The target was an ATP-binding protein from Streptomycetaceae, possibly a single domain of it.

Target sequence: MSFNVRAEDLGTVRDIVAAHLFWWRVDTGTAFRMLTVVNELLTNVLQHTSADADGCRMASLLLQKVPDGVTAIVRDQDPCPPVYASPDPLAEEGRGLMLLRALADDTSVSVTPAGKDVWVLIGTPEPIEHF

Starting minibinder: RIIRLYYVYLEEPSEEERREVRRIVDEFRRRHPEVDFEVELLYRGSPRIYRIPRRYLAPDGEGVVEIEF

Predicted starting complex, target first:
Amino acid sequence: MSFNVRAEDLGTVRDIVAAHLFWWRVDTGTAFRMLTVVNELLTNVLQHTSADADGCRMASLLLQKVPDGVTAIVRDQDPCPPVYASPDPLAEEGRGLMLLRALADDTSVSVTPAGKDVWVLIGTPEPIEHF
Amino acid sequence: RIIRLYYVYLEEPSEEERREVRRIVDEFRRRHPEVDFEVELLYRGSPRIYRIPRRYLAPDGEGVVEIEF
Repeated sequence: MSFNVRAEDLGTVRDIVAAHLFWWRVDTGTAFRMLTVVNELLTNVLQHTSADADGCRMASLLLQKVPDGVTAIVRDQDPCPPVYASPDPLAEEGRGLMLLRALADDTSVSVTPAGKDVWVLIGTPEPIEHF
Repeated sequence: RIIRLYYVYLEEPSEEERREVRRIVDEFRRRHPEVDFEVELLYRGSPRIYRIPRRYLAPDGEGVVEIEF
């Protein structure tokens, strides 16, 4: 059963992200925003893949703690022949874009022949001082 | 199935940093026994350091992990 592909993979990846945000002591609000955005981005990547087309699609997530918050890059790479199919218009126009605008402080999208990178920055709330 | 974790450091990680990675990864393996976690620590001189796009590495960033699945 690979249609909703790797729902268990998304759960595993969310656990990994949550553990790292906790390890880095990211505040709960910022962590929740990042997890929500990452979940949406990864769901969109996996829905872009044909059902049962395993082995031709890789995804990666780069997560980085920065002084002002957390950044993430979701990379949708297709090592198979170039996909002239779709950037899926739904991913551009739908709930994903609205969610990014609502939750991320900054975003960028980079489209390549091999796939798409989505970068987000989610900042911590203005800290009172940590010294 | 395989999930690859790359932990990125500016310099070779300390003993403490290695212990923390081991602790976290052991927890992942316990919670997800059907996943084969492959872990690599990347730093200056590592063969695979080039896989991290330089434009995405903040120079003042601290923790970096790449999850490939």

Every structure here, and every gain, loss or tie in binding, was computed rather than measured.

The first candidate carried R31K, and predicted binding was preserved. In the binder's helix, Arg31 had formed a salt bridge with the target's Asp15, and lysine, also long and positive, did the same. The starting design remained the current lead.

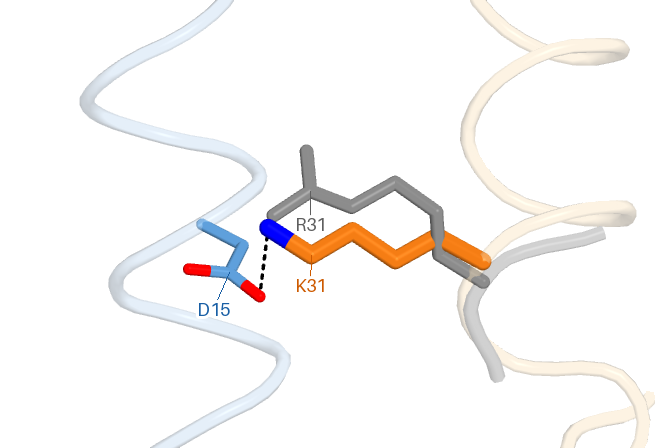
R31K beside target Asp15, with the old side chain gray, the new one orange and target residues blue. Dashes in these pictures mark polar contacts in a single prediction; the text goes by what most predictions agree on, which may be fewer bonds.

After G63M with F69I, modelled binding moved neither up nor down. Both positions lay in the binder's third strand, which paired with a target strand, and both kept their backbone hydrogen bonds. Met63 added packing against the target's Trp23 and Trp24, while Ile69 still reached target Val13 but lost the phenylalanine's packing with Leu42 and Ala59. Gain and loss may have cancelled.

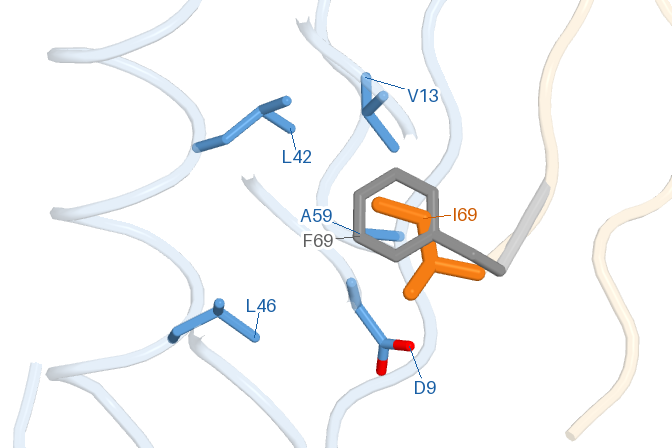
F69I among target Asp9, Val13, Leu42, Leu46 and Ala59.

In the model, R31A with V65A appeared to leave the design worse at binding. The helix lost its salt bridge to target Asp15, and the third strand lost Val65's contacts with target His20, Trp24 and Leu63, including the backbone bond to Leu63. Neither alanine held a steady contact, and the binder shifted. Either truncation could have been responsible.

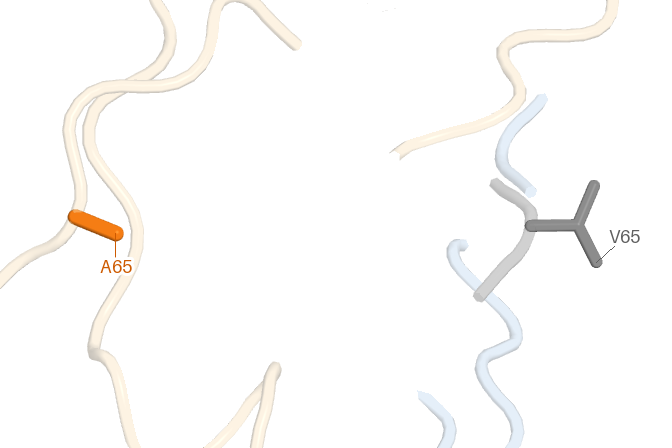
V65A, with the old binder laid onto the new pose.

The D60V candidate retained its predicted binding. Asp60, in the loop before the binder's third strand, had rested against target Pro67. Valine found no lasting partner, but the binder's Glu62 gained a salt bridge to target Lys65, perhaps compensating.

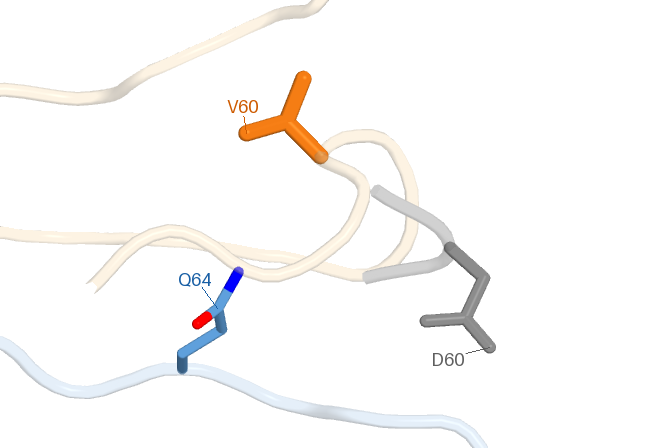
D60V near target Gln64, with the old binder laid onto the new pose.

Computed binding after I24V stayed level with the current lead. Shortened by one carbon, this binder helix residue let go of target His20 but still met Trp23, so the extra reach seemed dispensable.

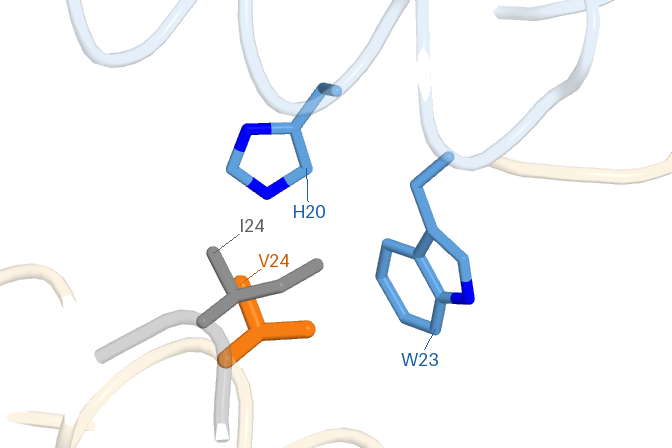
I24V beside target His20 and Trp23.

F28R with R51A appeared to make the modelled binder no better or worse. On its helix, Phe28 had covered target Ile16, Ala19 and His20. Arginine kept the first two and added a salt bridge to target Asp15, plausibly offsetting the missing ring. Binder loop position 51 only grazed target Arg75 with either side chain.

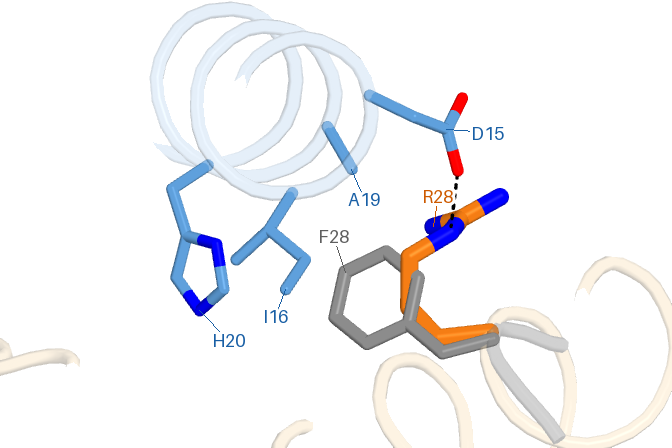
F28R with target Asp15, Ile16, Ala19 and His20.

A candidate combining Y56V and E62R preserved predicted binding. The binder's loop residue Tyr56 had touched target Ile73 and hydrogen-bonded to Asp117; valine instead leaned on target Leu62 and Gln64, with a backbone bond to the latter. In the binder's third strand, Arg62 lay against target Lys65 without the earlier backbone pairing. This looked like an even exchange.

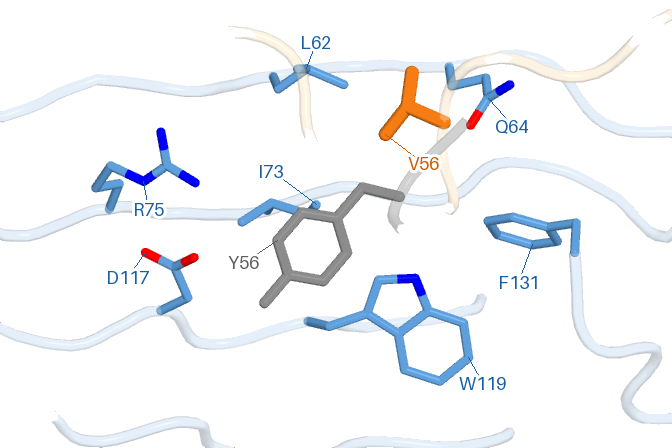
Y56V among target Leu62, Gln64, Ile73, Arg75 and Asp117.

With F28T and H32Y, modelled binding moved downward. Tyr32, just past the binder's helix, reproduced the histidine's contacts with target Thr12 and Asp15, whereas the small Thr28 reached only target Ile16, abandoning Ala19 and His20. Lost coverage at position 28 seemed the likelier cause, although the mutations were not separated.

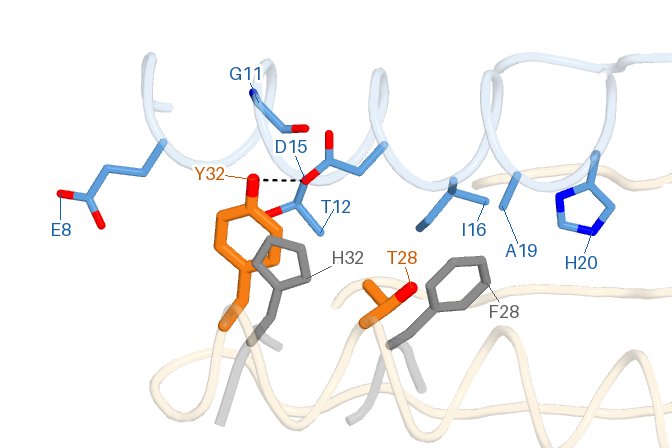
H32Y and F28T near target Thr12, Asp15, Ile16, Ala19 and His20.

E20D left the design about equally able to bind in the model. The shorter acid on the binder's helix still lay against target Trp23. The binder's Tyr7 lost touch with that tryptophan while its Ile67 picked up target Val13, with no apparent net effect.

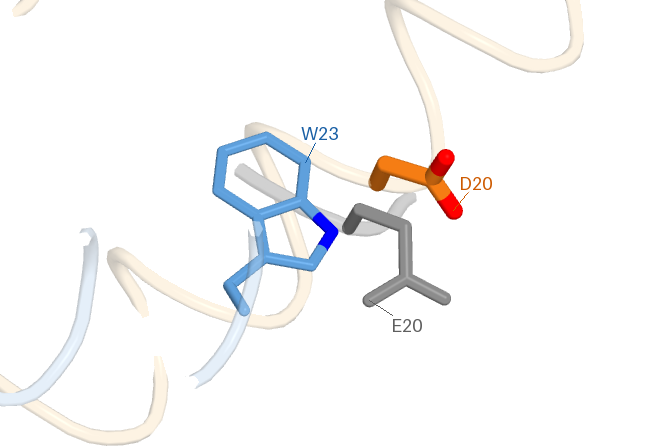
E20D beside target Trp23.

The next candidate carried R1S and E66W, and predicted binding was greatly enhanced. At the binder's N-terminus, serine replaced the arginine's salt bridges to target Glu8 and Asp9 with a hydrogen bond to Asp9. In the third strand, Trp66 gave up the glutamate's hydrogen bond to target Ser60 but spread across Ser60, Leu61 and Leu62. A broad ring plausibly suited this partly nonpolar surface better than a carboxylate, though neither mutation was tested alone. Both were carried forward in the current lead.

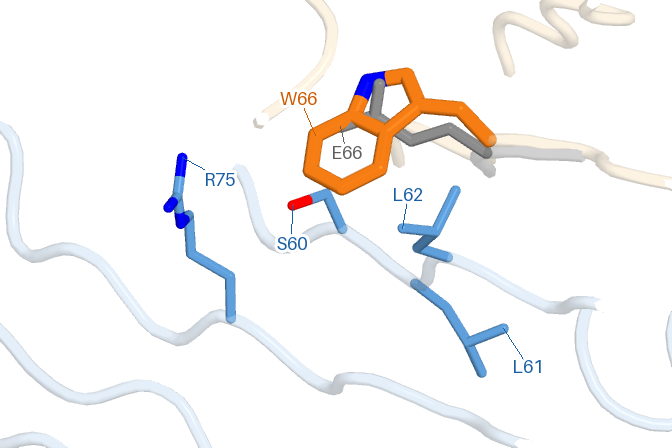
E66W with target Ser60, Leu61, Leu62 and Arg75.

Relative to that new lead, computed binding fell after F28Y. On the binder's helix, tyrosine kept the ring's contacts with target Ile16, Ala19 and His20 and even added a hydrogen bond to His20. The contacts did not explain the decline; the cost of partly burying a hydroxyl was one possibility.

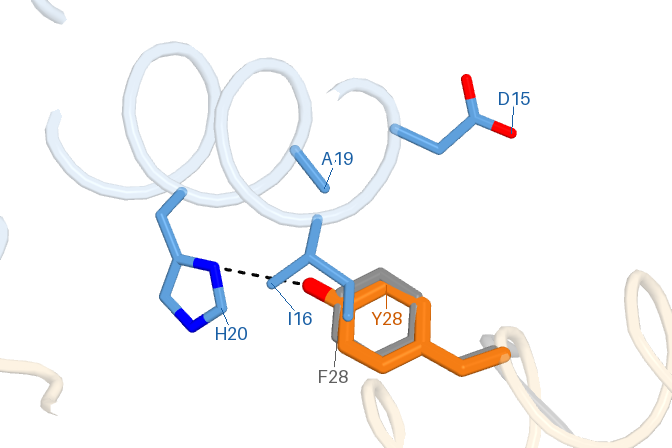
F28Y with target Asp15, Ile16, Ala19 and His20.

In the model, V65H left the design far worse at binding. The binder's Val65 had nestled against target His20 and Leu63 while pairing with the Leu63 backbone. Histidine did neither, merely brushing target Gln64 and Lys65. The binder shifted, and its preceding loop lost contacts with target Gln64 and Pro67. A larger, polar ring apparently did not fit here in the middle of the strand.

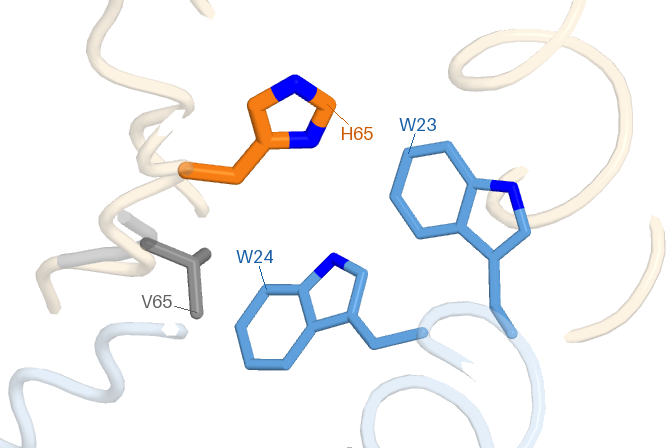
V65H near target Trp23 and Trp24, with the old binder laid onto the new pose.

The G61A candidate showed enhanced predicted binding and became the current lead. In the loop entering the binder's third strand, glycine had only skimmed target Lys65 and Val66, and alanine added just a faint touch on Gln64. Such contacts hardly accounted for the gain. Alanine allows fewer backbone conformations than glycine, so it may have steadied the loop.

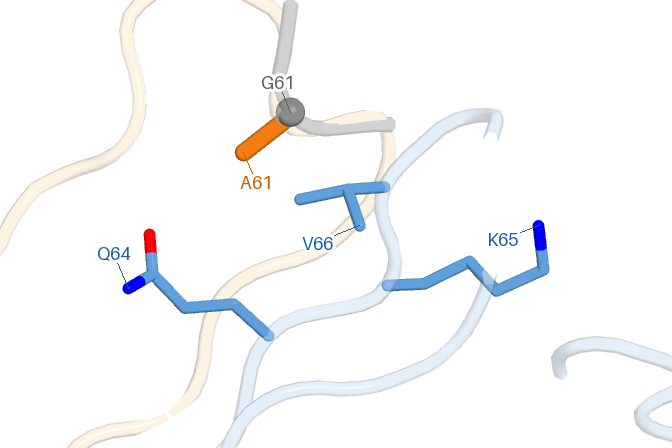
G61A near target Gln64, Lys65 and Val66.

After F28L with F69Q, modelled binding dropped below that of the current lead. Leu28 on the binder's helix held target Ile16 but not Ala19 or His20. At the binder's C-terminus, Phe69 had sat among target Val5, Leu10, Val13, Leu42, Ala59 and Ser60. The polar glutamine left this largely hydrophobic pocket, and the backbone bond to Ala59, for target Ser2 and Phe3. Either loss could have contributed.

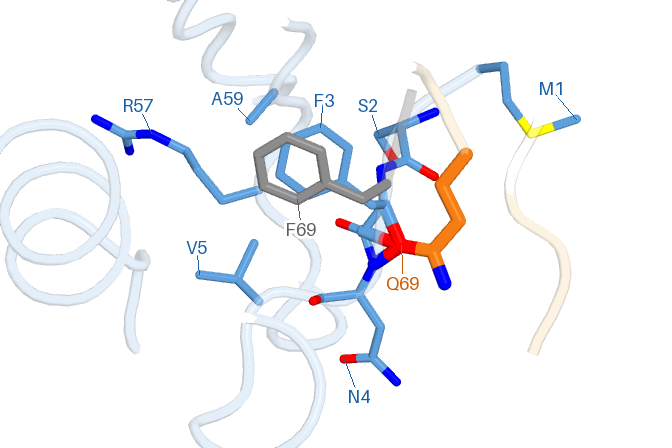
F69Q near target Ser2, Phe3, Val5, Arg57 and Ala59.

P53S with V65W appeared to make a far poorer binder in the model. In a binder loop, serine nearly lost the proline's contact with target Arg75. The binder's Trp65 kept its backbone pairing and added target Ile16, Val17, Trp24 and Leu61, but its strand neighbours gave ground: Trp66 came off target Ser60, and Ile67 off target Ile16. The bulky ring may have crowded the strand, although losing the proline could also have mattered.

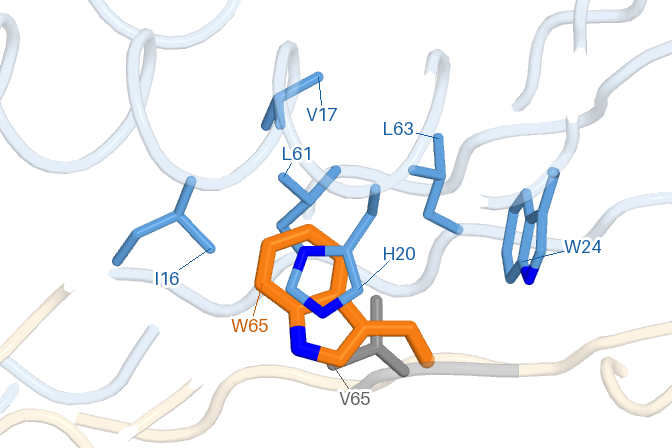
V65W among target Ile16, Val17, His20, Trp24, Leu61 and Leu63.

A candidate with R4I and D60K preserved predicted binding and was not carried forward. In the binder's first strand, isoleucine removed a positive charge near target Arg57 but made no steady contact itself. In the binder's loop, Lys60 rested on target Pro67 as aspartate had, suggesting that charge mattered little there.

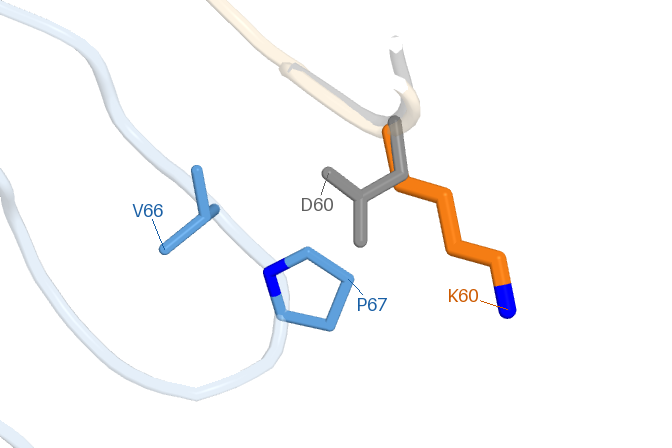
D60K beside target Val66 and Pro67.

The best design overall carried R1S, G61A and E66W. It was predicted to bind far better than the start, with a confidently modelled interface.

Final design: SIIRLYYVYLEEPSEEERREVRRIVDEFRRRHPEVDFEVELLYRGSPRIYRIPRRYLAPDAEGVVWIEF

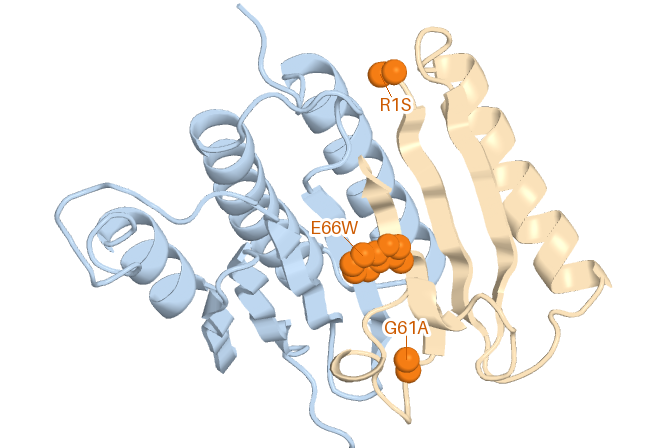
The final complex, with the target pale blue, the binder pale orange and the side chains changed by R1S, G61A and E66W as orange spheres.

Taken together, the predictions favored a binder whose third strand paired backbone to backbone with target Ala59, Leu61, Leu63 and Lys65. Along that binder strand they favored a compact, nonpolar valine at 65 and a broad tryptophan at 66, the latter tested only alongside Ser1. The binder's Ile67 met target Ile16, and its Phe69 occupied a hydrophobic pocket, where isoleucine was tolerated together with G63M. In the loop leading into the strand, alanine was preferred to glycine at 61.

On the binder's helix, the predictions favored phenylalanine at 28 over target Ile16, Ala19 and His20, though an arginine reaching Asp15 held level in combination with R51A. Arginine and lysine served equally at binder position 31, and positions 20, 24 and 60 accepted the substitutions tried. The predictions argued directly against histidine at binder position 65 and tyrosine at 28. Less certainly, since these came in pairs of mutations, they also argued against alanine or tryptophan at 65, threonine or leucine at 28, and a polar glutamine at 69.